# Fitting a nanobody to a plasmid stabilization protein

A lone tryptophan sits on a strand of the target, a plasmid stabilization protein from Pseudomonadota. Beside it lies a helical surface of hydrophobic side chains mixed with charged and polar ones, and together they form the site for a nanobody. The structures here are computed, not measured, as is every gain, loss or preservation of binding.

Target sequence: MPARKKRLEWSKTALAELAEGMVFYAERNPDAARRMLQEINKAALSLIAPTLPASGRPGRVPGTRELVLGRRTPYTIIFQAQPDGVTVVVLSVMHHAREYP

Starting nanobody, numbered sequentially rather than by an antibody scheme: DVQLVESGGGLVQAGGSLRLSCAASGFTFGVSLDYWGRQAPGKGREWVSGIVSSTGTTAYASSVKGRFTISRDNAKNTLYLQMNNLKPEDTALYYCARFELGSSDGDGEYWGQGTQVTVSS

In silico complex, binder last:
């Protein structure tokens, strides 16, 4: 049987946060910005991996989950699996220095 | 297969201007972060400017702020770098790159081969 294709969606909020963060880092340390972008993308893709997808931990906002990235990439991906069973929405990409919720 | 092809490089006198283009071909829609980088002979790669496709947010290296402007024409799937008031230290191979969110190929990053910019004093 063909497996249902999982997909990743990015909220407008998550995209704005990513853009802000990457602009900030690119202007200060572009090599770090590229590495962080790669690590954020890889972490997000792991949420929809066909086997052993990352599940993170329960989020502070009910109904959400958090995937905390490492010390070198000080971001947390806040996400929610959709009821359709195939869509994961990245709701926010939160820098660890920001207040959250 | 995504390909990025730069054009518009050349020889220009200091104080002059050039506009670089980076045409993307293949299946390339989605959310991306597009960049210009450069590499001078015998030096490491230097990031120059970037733009987020979905928001239009731009960023510039301090060495080019106020002189270079990045832009994108979504209809033509083409990234631009307007370079004004060029200096000899801007001499480099300029390359574009695109990072597509959600792509697993090459860690989501695609590169062009580059276009040479030479600024004479």
């Amino acid at each position: 049987m063909p497996a249902r294709k999982k997909r990743l969606e990015w909220s407008k909020t998550a995209l704005a946060e990513l853009a802000e963060g990457m602009v900030f880092y690119a202007e200060r340390n572009p090599d770090a910005a590229r590495r962080m972008l790669q690590e954020i993308n890889k972490a997000a893709l792991s949420l929809i991996a066909p086997t052993l997808p990352a599940s993170g931990r329960p989020g502070r906002v009910p109904g959400t989950r958090e995937l905390v990235l490492g010390r070198r990439t000080p971001y947390t991906i806040i996400f929610q699996a959709q009821p359709d069973g195939v869509t994961v929405v990245v709701l926010s990409v939160m820098h660890h220095a920001r207040e959250y919720p | 297969d995504v390909q990025l092809v730069e054009s518009g490089g050349g020889l220009v006198q200091a104080g002059g201007s050039l506009r670089l283009s980076c045409a993307a071909s293949g299946f390339t829609f989605g959310v991306s972060l597009d960049y210009w980088g450069r590499q001078a002979p015998g030096k490491g790669r230097e990031w120059v400017s970037g733009i987020v496709s979905s928001t239009g947010t731009t960023a510039y290296a301090s060495s080019v702020k106020g002189r270079f402007t990045i832009s994108r024409d979504n209809a033509k799937n083409t990234l631009y770098l307007q370079m004004n008031n060029l200096k000899p230290e801007d001499t480099a191979l300029y390359y574009c790159a695109r990072f597509e969110l959600g792509s697993s190929d090459g860690d989501g990053e695609y590169w062009g081969q580059g276009t040479q910019v030479t600024v004479s004093s």

In the starting model, the nanobody's CDR3 loop reaches the tryptophan, target W10, along with target L18, R34, L37, Q38 and N41. CDR1 meets target L15 and L37, while CDR2 and the framework cover target A19, V23, A26, E27 and P30. Each mutant is made from and compared with the template, the best design so far.

## CDR3, CDR1 and the surface around target L37

L101S/S103I is predicted to weaken binding, and the template stands. Binder L101 had rested against target W10 and L18, and the backbone of binder S103 had hydrogen-bonded to target N41. The mutant cannot be placed reliably. Serine probably covers the hydrophobic patch poorly, although the two substitutions cannot be separated.

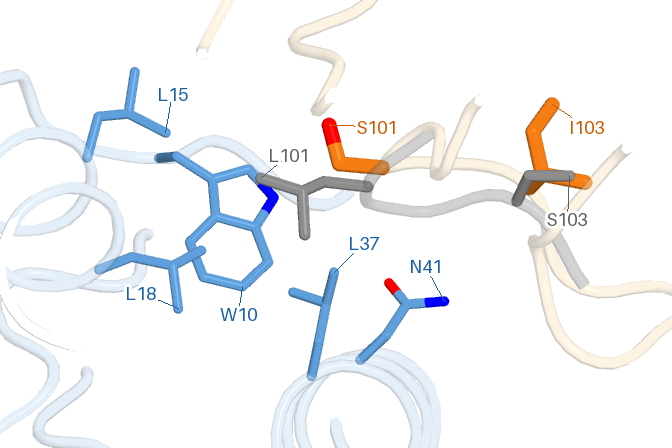
L101S/S103I laid onto the template's pose near target W10, L18 and N41, with old side chains gray, new ones orange and target residues blue. In every panel, a dashed line is a polar contact in that particular model; the text counts only contacts that most of the models share.

G30S/G108P/E109D leaves predicted binding about the same and is not adopted. Binder D109, though shorter than glutamate, keeps the salt bridge to target R34, and binder P108 grazes target N41. Elsewhere, target E27 gains a backbone hydrogen bond from binder S62, but its salt bridge with binder K65 is among the contacts lost.

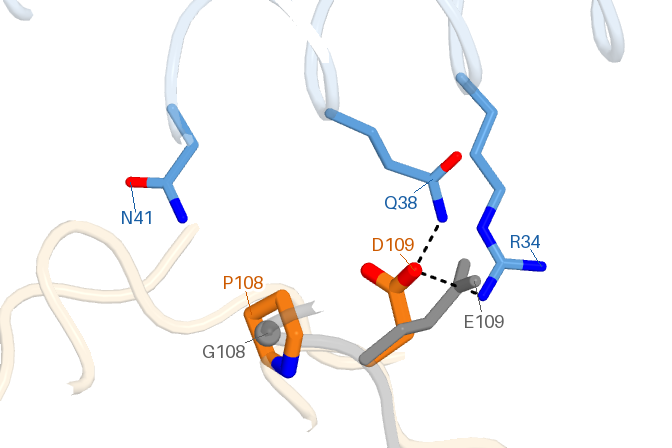
E109D and G108P with target R34, Q38 and N41.

L33Y/T58I is neutral in the calculation, so the template is unchanged. Binder L33 lay against target L37, whereas the tyrosine meets target M22 and V23, apparently an even exchange of hydrophobic surfaces. Binder position 58 loses only a faint touch on target V23.

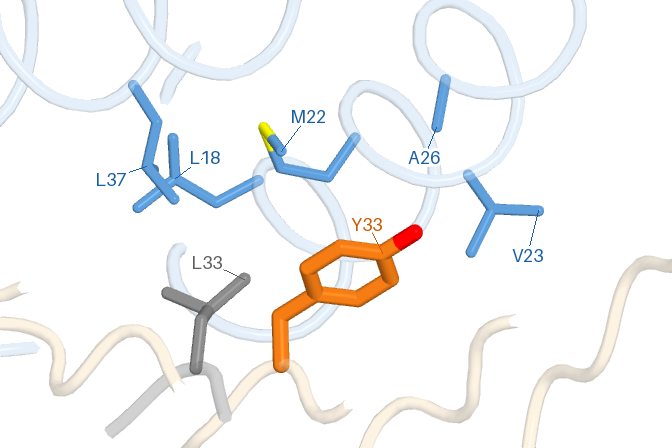
L33Y with target M22, V23 and L37.

F99Y/L101T is disfavored by the calculation and set aside. Binder F99 had covered target L37, Q38 and N41, but the mutant has no dependable pose to compare. Binder L101 has again given way to a smaller, more polar residue, which suggests that its hydrophobic reach matters, though the tyrosine may contribute.

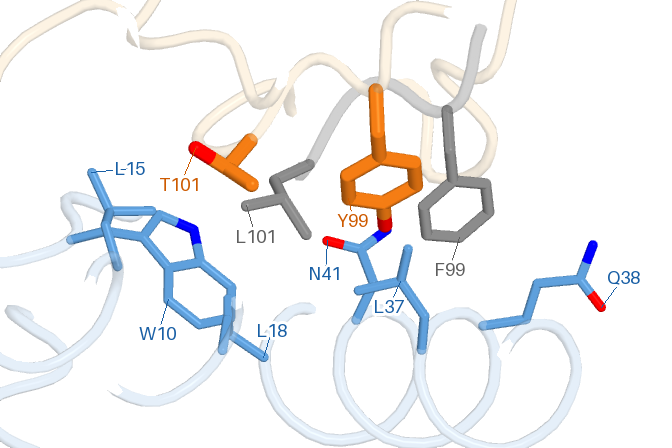
F99Y/L101T with target W10, L18, L37 and N41.

F29S/F99Q is predicted to strengthen binding and becomes the template. Binder Q99 retains only target L37 among the phenylalanine's partners, and binder position 29 has no lasting contact before or after. The gains are distant: binder V52 and T57 now lie against target E20, with the threonine also forming a hydrogen bond, while binder S103 loses its bond to target N41. Better seating of CDR2 may explain the result, but neither substitution can take sole credit.

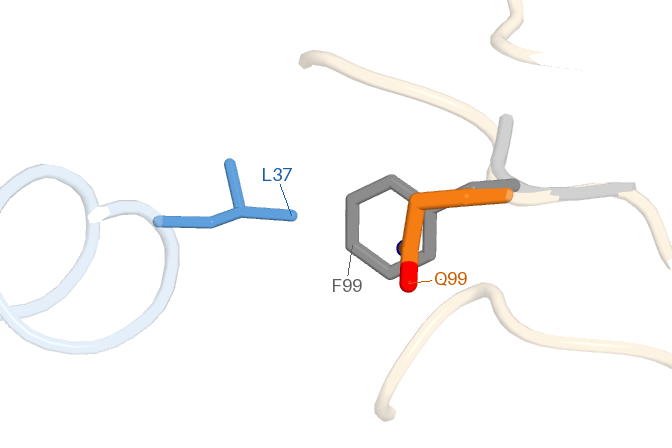
F99Q beside target L37, with the old binder laid onto the new pose.

## CDR3 and the strand at target W10

T57S/G102W is predicted to bind much more weakly and is dropped. In the template, binder T57 bonds to target E20, and binder G102 brushes target W10 and L15. No trustworthy pose emerges for the mutant, so the contacts do not explain the loss.

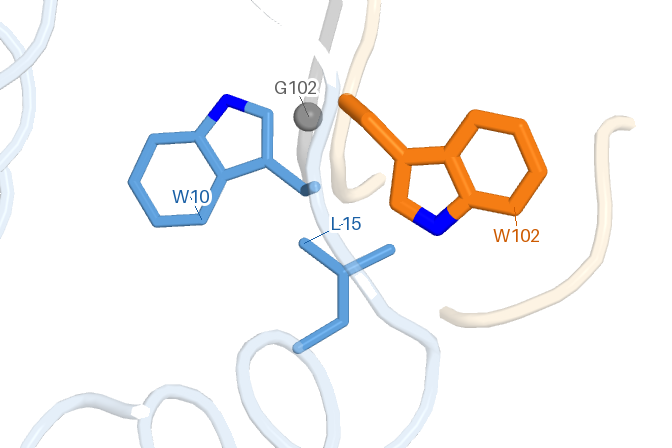
G102W laid onto the template's pose near target W10 and L15.

G102W/D105G/D107F is predicted to bind more tightly, and all three substitutions enter the template. Binder D107 had no steady partner, but the phenylalanine nestles among target W10, L15, L18, L37 and N41. An aromatic ring suits this largely hydrophobic surface better than a carboxylate, making it the likeliest contributor, although it is not tested alone. Binder W102 and G105 touch the target only lightly. Binder S103 gains a backbone-to-backbone hydrogen bond with target W10, while binder L101 loses contact with target L37.

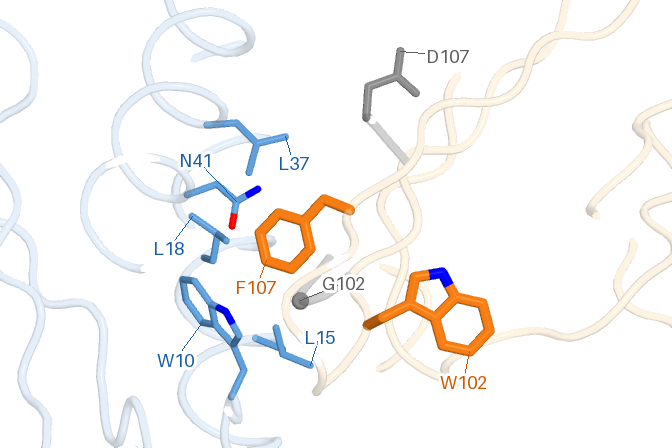
D107F and G102W with target W10, L15, L18, L37 and N41, the old binder laid onto the new pose.

V52W/L101R/S104W is strongly disfavored by the calculation and discarded. Binder V52 had fitted against target A19, E20 and V23, binder L101 had covered target L15, L18 and A19, and binder S104 had skimmed the strand. Without a reliable new pose, crowding by tryptophan and an arginine charge on a hydrophobic surface are plausible causes only.

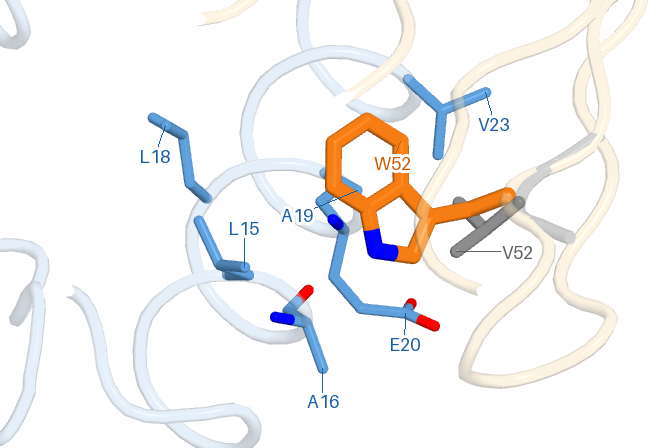
V52W laid onto the template's pose near target A19, E20 and V23.

W102G/F107P is predicted to weaken binding greatly, and the template is kept. The broad contact of binder F107 gives way to a proline against target L45, and the nanobody shifts. Target R34 loses its hydrogen bond from binder Y35 and ends up near the like charge of binder R45. Removing the ring may deprive CDR3 of an anchor.

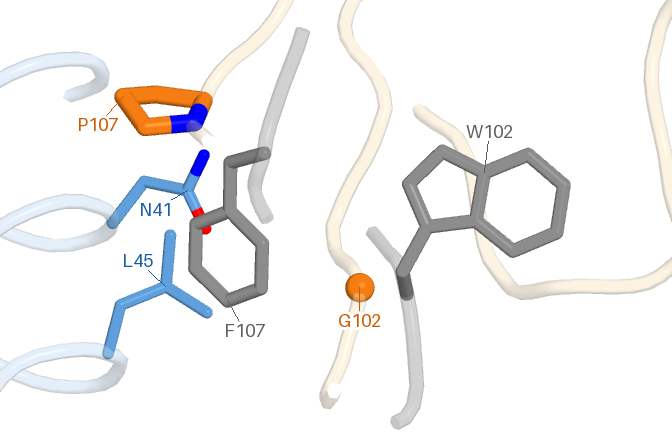
F107P and W102G with target N41 and L45, the old binder laid onto the new pose.

V31T/W102G/F107P is predicted to bind far more weakly and is also rejected. Binder T31 contacts target L15 as valine did, but binder P107 retains only target N41 from the ring's partners. The pose shifts and the bond between binder Y35 and target R34 breaks again, pointing to the two substitutions shared with the previous mutant.

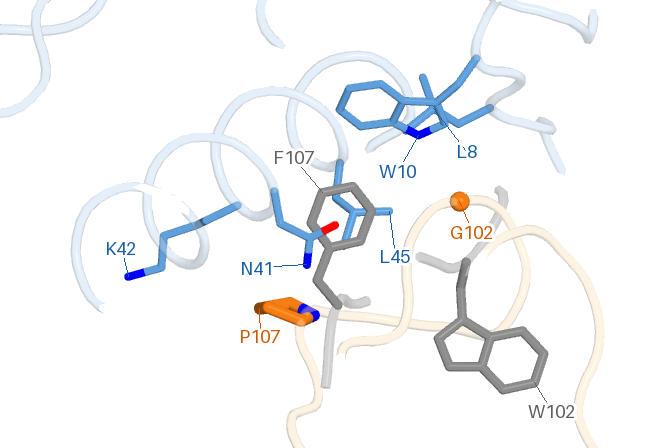
F107P and W102G with target L8, W10, N41 and L45, the old binder laid onto the new pose.

S103L/G105Y is heavily disfavored by the calculation and not retained. Binder L103 reaches target L15, but the backbone bond to target W10 disappears, and binder Y105 finds no stable partner. Binder F107 also loses target L15, and binder L33 loses target M22. Larger side chains seem to disturb the loop's fit, with leucine perhaps competing for surface the phenylalanine already covered.

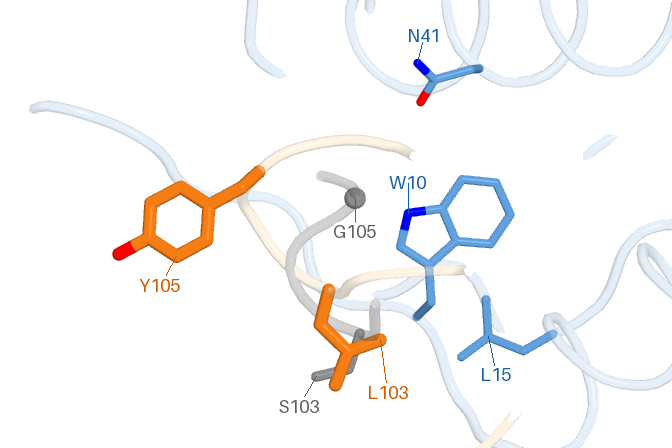
S103L/G105Y with target W10, L15 and N41.

## The three loops and the target's helical face

L33V/V52T makes little difference to predicted binding, so the template remains. Binder V33 keeps target M22 and V23 and adds target A19. Binder T52, similar in shape to valine, preserves the contacts with target A19, E20 and V23. Both positions appear to accept conservative substitutions.

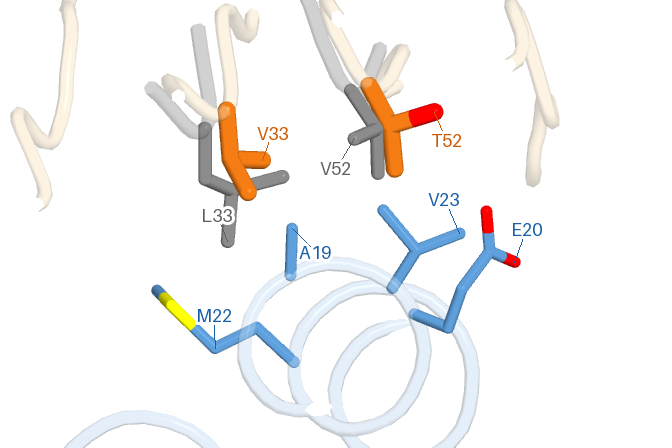
V52T and L33V with target A19, E20, M22 and V23.

S29L/G50W is predicted to weaken binding sharply and is dropped. In the current template, the backbone of binder S29 bonds to target K12, and binder G50 just reaches target V23. The mutant's placement is uncertain, but a tryptophan may not fit where glycine lets the helix approach.

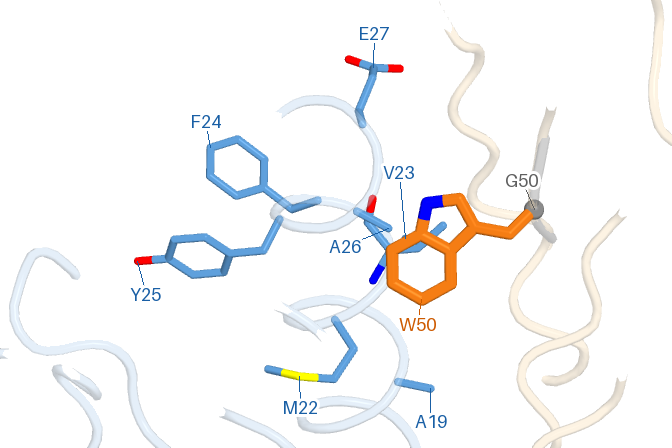
G50W laid onto the template's pose near target M22, V23 and A26.

G50V/S103N is strongly disfavored by the calculation and goes no further. Binder V50 presses on target A19 and V23, the pose shifts, and binder L33 moves from target M22 and V23 to target L37. Binder N103 lacks the backbone bond to target W10. Either substitution could be responsible, since a side chain can upset backbone bonding by changing how a loop sits.

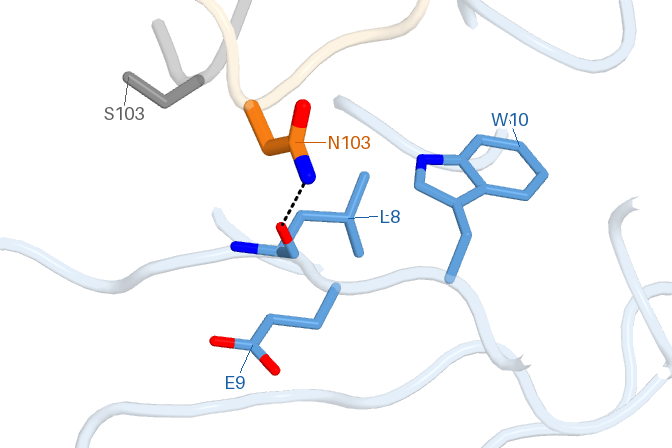
S103N with target L8, E9 and W10, the old binder laid onto the new pose.

T55S/F107G is predicted to bind more weakly, leaving the template in place. Binder S55 keeps the hydrogen bond to target E20, though not the threonine's packing. Binder G107 holds none of the phenylalanine's contacts. Because binder W102 is still present, this adds to the case that the ring at 107 matters in its own right.

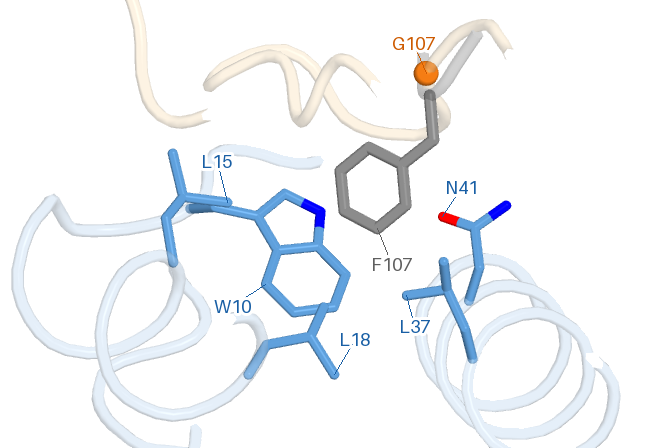
F107G with target W10, L15, L18, L37 and N41.

V31T/T57D is predicted to weaken binding greatly and is rejected. Binder T31 again maintains contact with target L15. Binder D57, however, puts a negative charge beside target E20 in place of a hydrogen bond, and that glutamate also loses its contact with binder V52 and its bond from binder T55. Repulsion between the carboxylates is the likely cause.

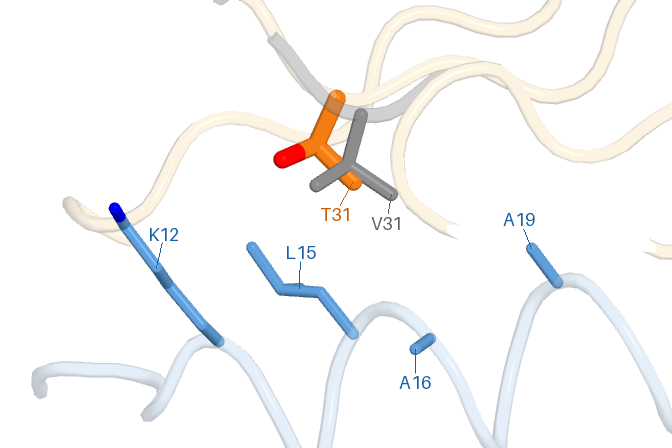
V31T with target K12, L15, A16 and A19.

L33W/G50W is predicted to bind much more weakly and is set aside. Both rings find partners: binder W33 meets target L18 and L37, and binder W50 meets target M22, V23, A26 and A33. Yet the nanobody shifts, taking binder V52 off target E20 and V23 and breaking the bond from binder T55 to target E20. The new packing apparently fails to repay the disruption of CDR2.

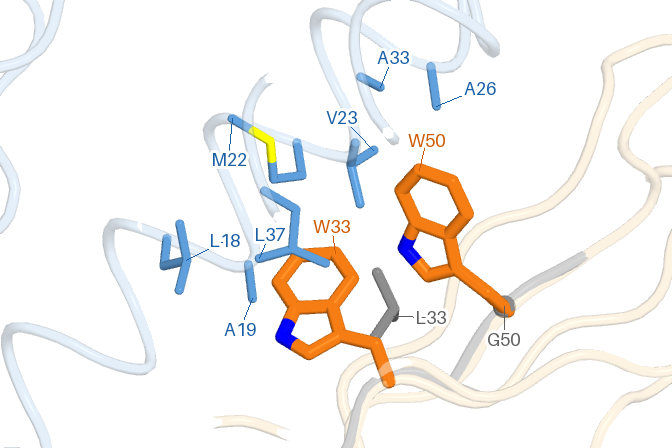
L33W/G50W with target L18, M22, V23 and L37, the old binder laid onto the new pose.

A59I/G105D is strongly disfavored by the calculation and discarded. Binder A59 had rested on target E27, whereas the isoleucine meets target A19 and V23 in a different overall pose. Binder D105 loses the glycine's light contact with target W10 and N41. Added bulk in CDR2, or charge and reduced flexibility in CDR3, could account for the rearrangement.

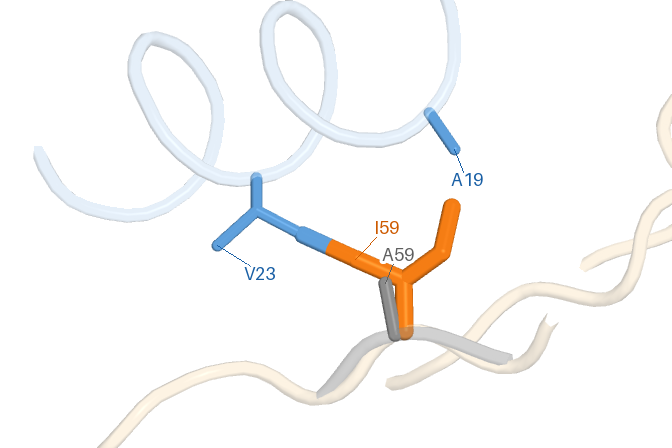
A59I with target A19 and V23, the old binder laid onto the new pose.

T57S/G108P is favored by the calculation and becomes the template. Binder S57 keeps the hydrogen bond to target E20 while giving up the threonine's packing, and binder position 108 has no steady contact in either form. The contacts do not explain the gain, though proline might stiffen the loop beside binder F107. Each substitution appeared earlier in a mutant that brought no improvement, so their effects may depend on the surrounding sequence.

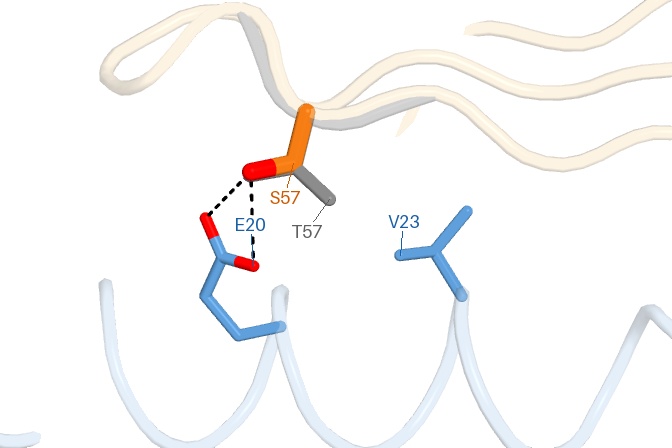
T57S with target E20 and V23.

## The whole interface

The best design carries F29S/T57S/F99Q/G102W/D105G/D107F/G108P. It is predicted to bind far more tightly than the starting nanobody, and its interface is modelled with confidence.

Final sequence: DVQLVESGGGLVQAGGSLRLSCAASGFTSGVSLDYWGRQAPGKGREWVSGIVSSTGSTAYASSVKGRFTISRDNAKNTLYLQMNNLKPEDTALYYCARQELWSSGGFPEYWGQGTQVTVSS

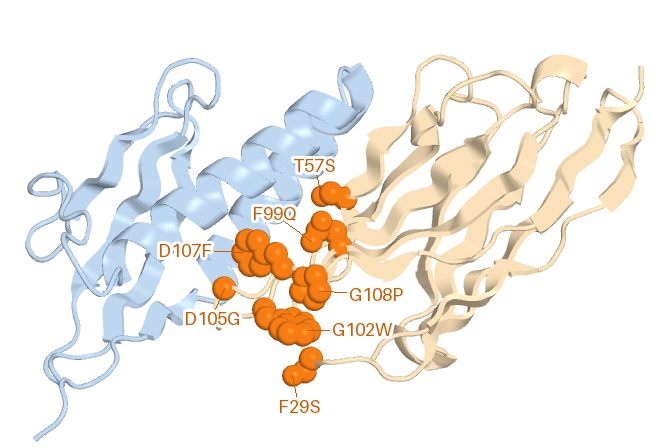
The final complex, with the target pale blue, the binder pale orange and side chains that differ from the start as orange spheres.

The predictions favor a binder that covers the hydrophobic surface between the target's strand and helices. Binder F107 supplies an aromatic ring against target W10, L15, L18, L37 and N41, supported by leucine at binder 101 and glutamine at binder 99. Small residues, binder S103 and G105, appear to let the backbone bond to target W10 and N41, respectively.

Along the helical face, the predictions favor moderate side chains at binder 31, 33 and 52, although tyrosine at 33 is tolerated in the starting design. Glycine at binder 50 and alanine at binder 59 seem to leave room for the helix, while binder W47 covers target A26, E27 and P30. The target's charges are met by complementary groups: hydroxyls at binder 55 and 57 for target E20, binder K65 for target E27, and binder Y35 and an acid at 109 for target R34.

The substitutions to avoid are inferred from mutants that each changed several positions. The predictions disfavor removing the ring at binder 107, making binder 101 polar or charged, and placing an acid beside target E20. They also disfavor added bulk at binder 50, 52, 59, 103 or 105, where a larger side chain may win a local contact at the expense of the overall fit.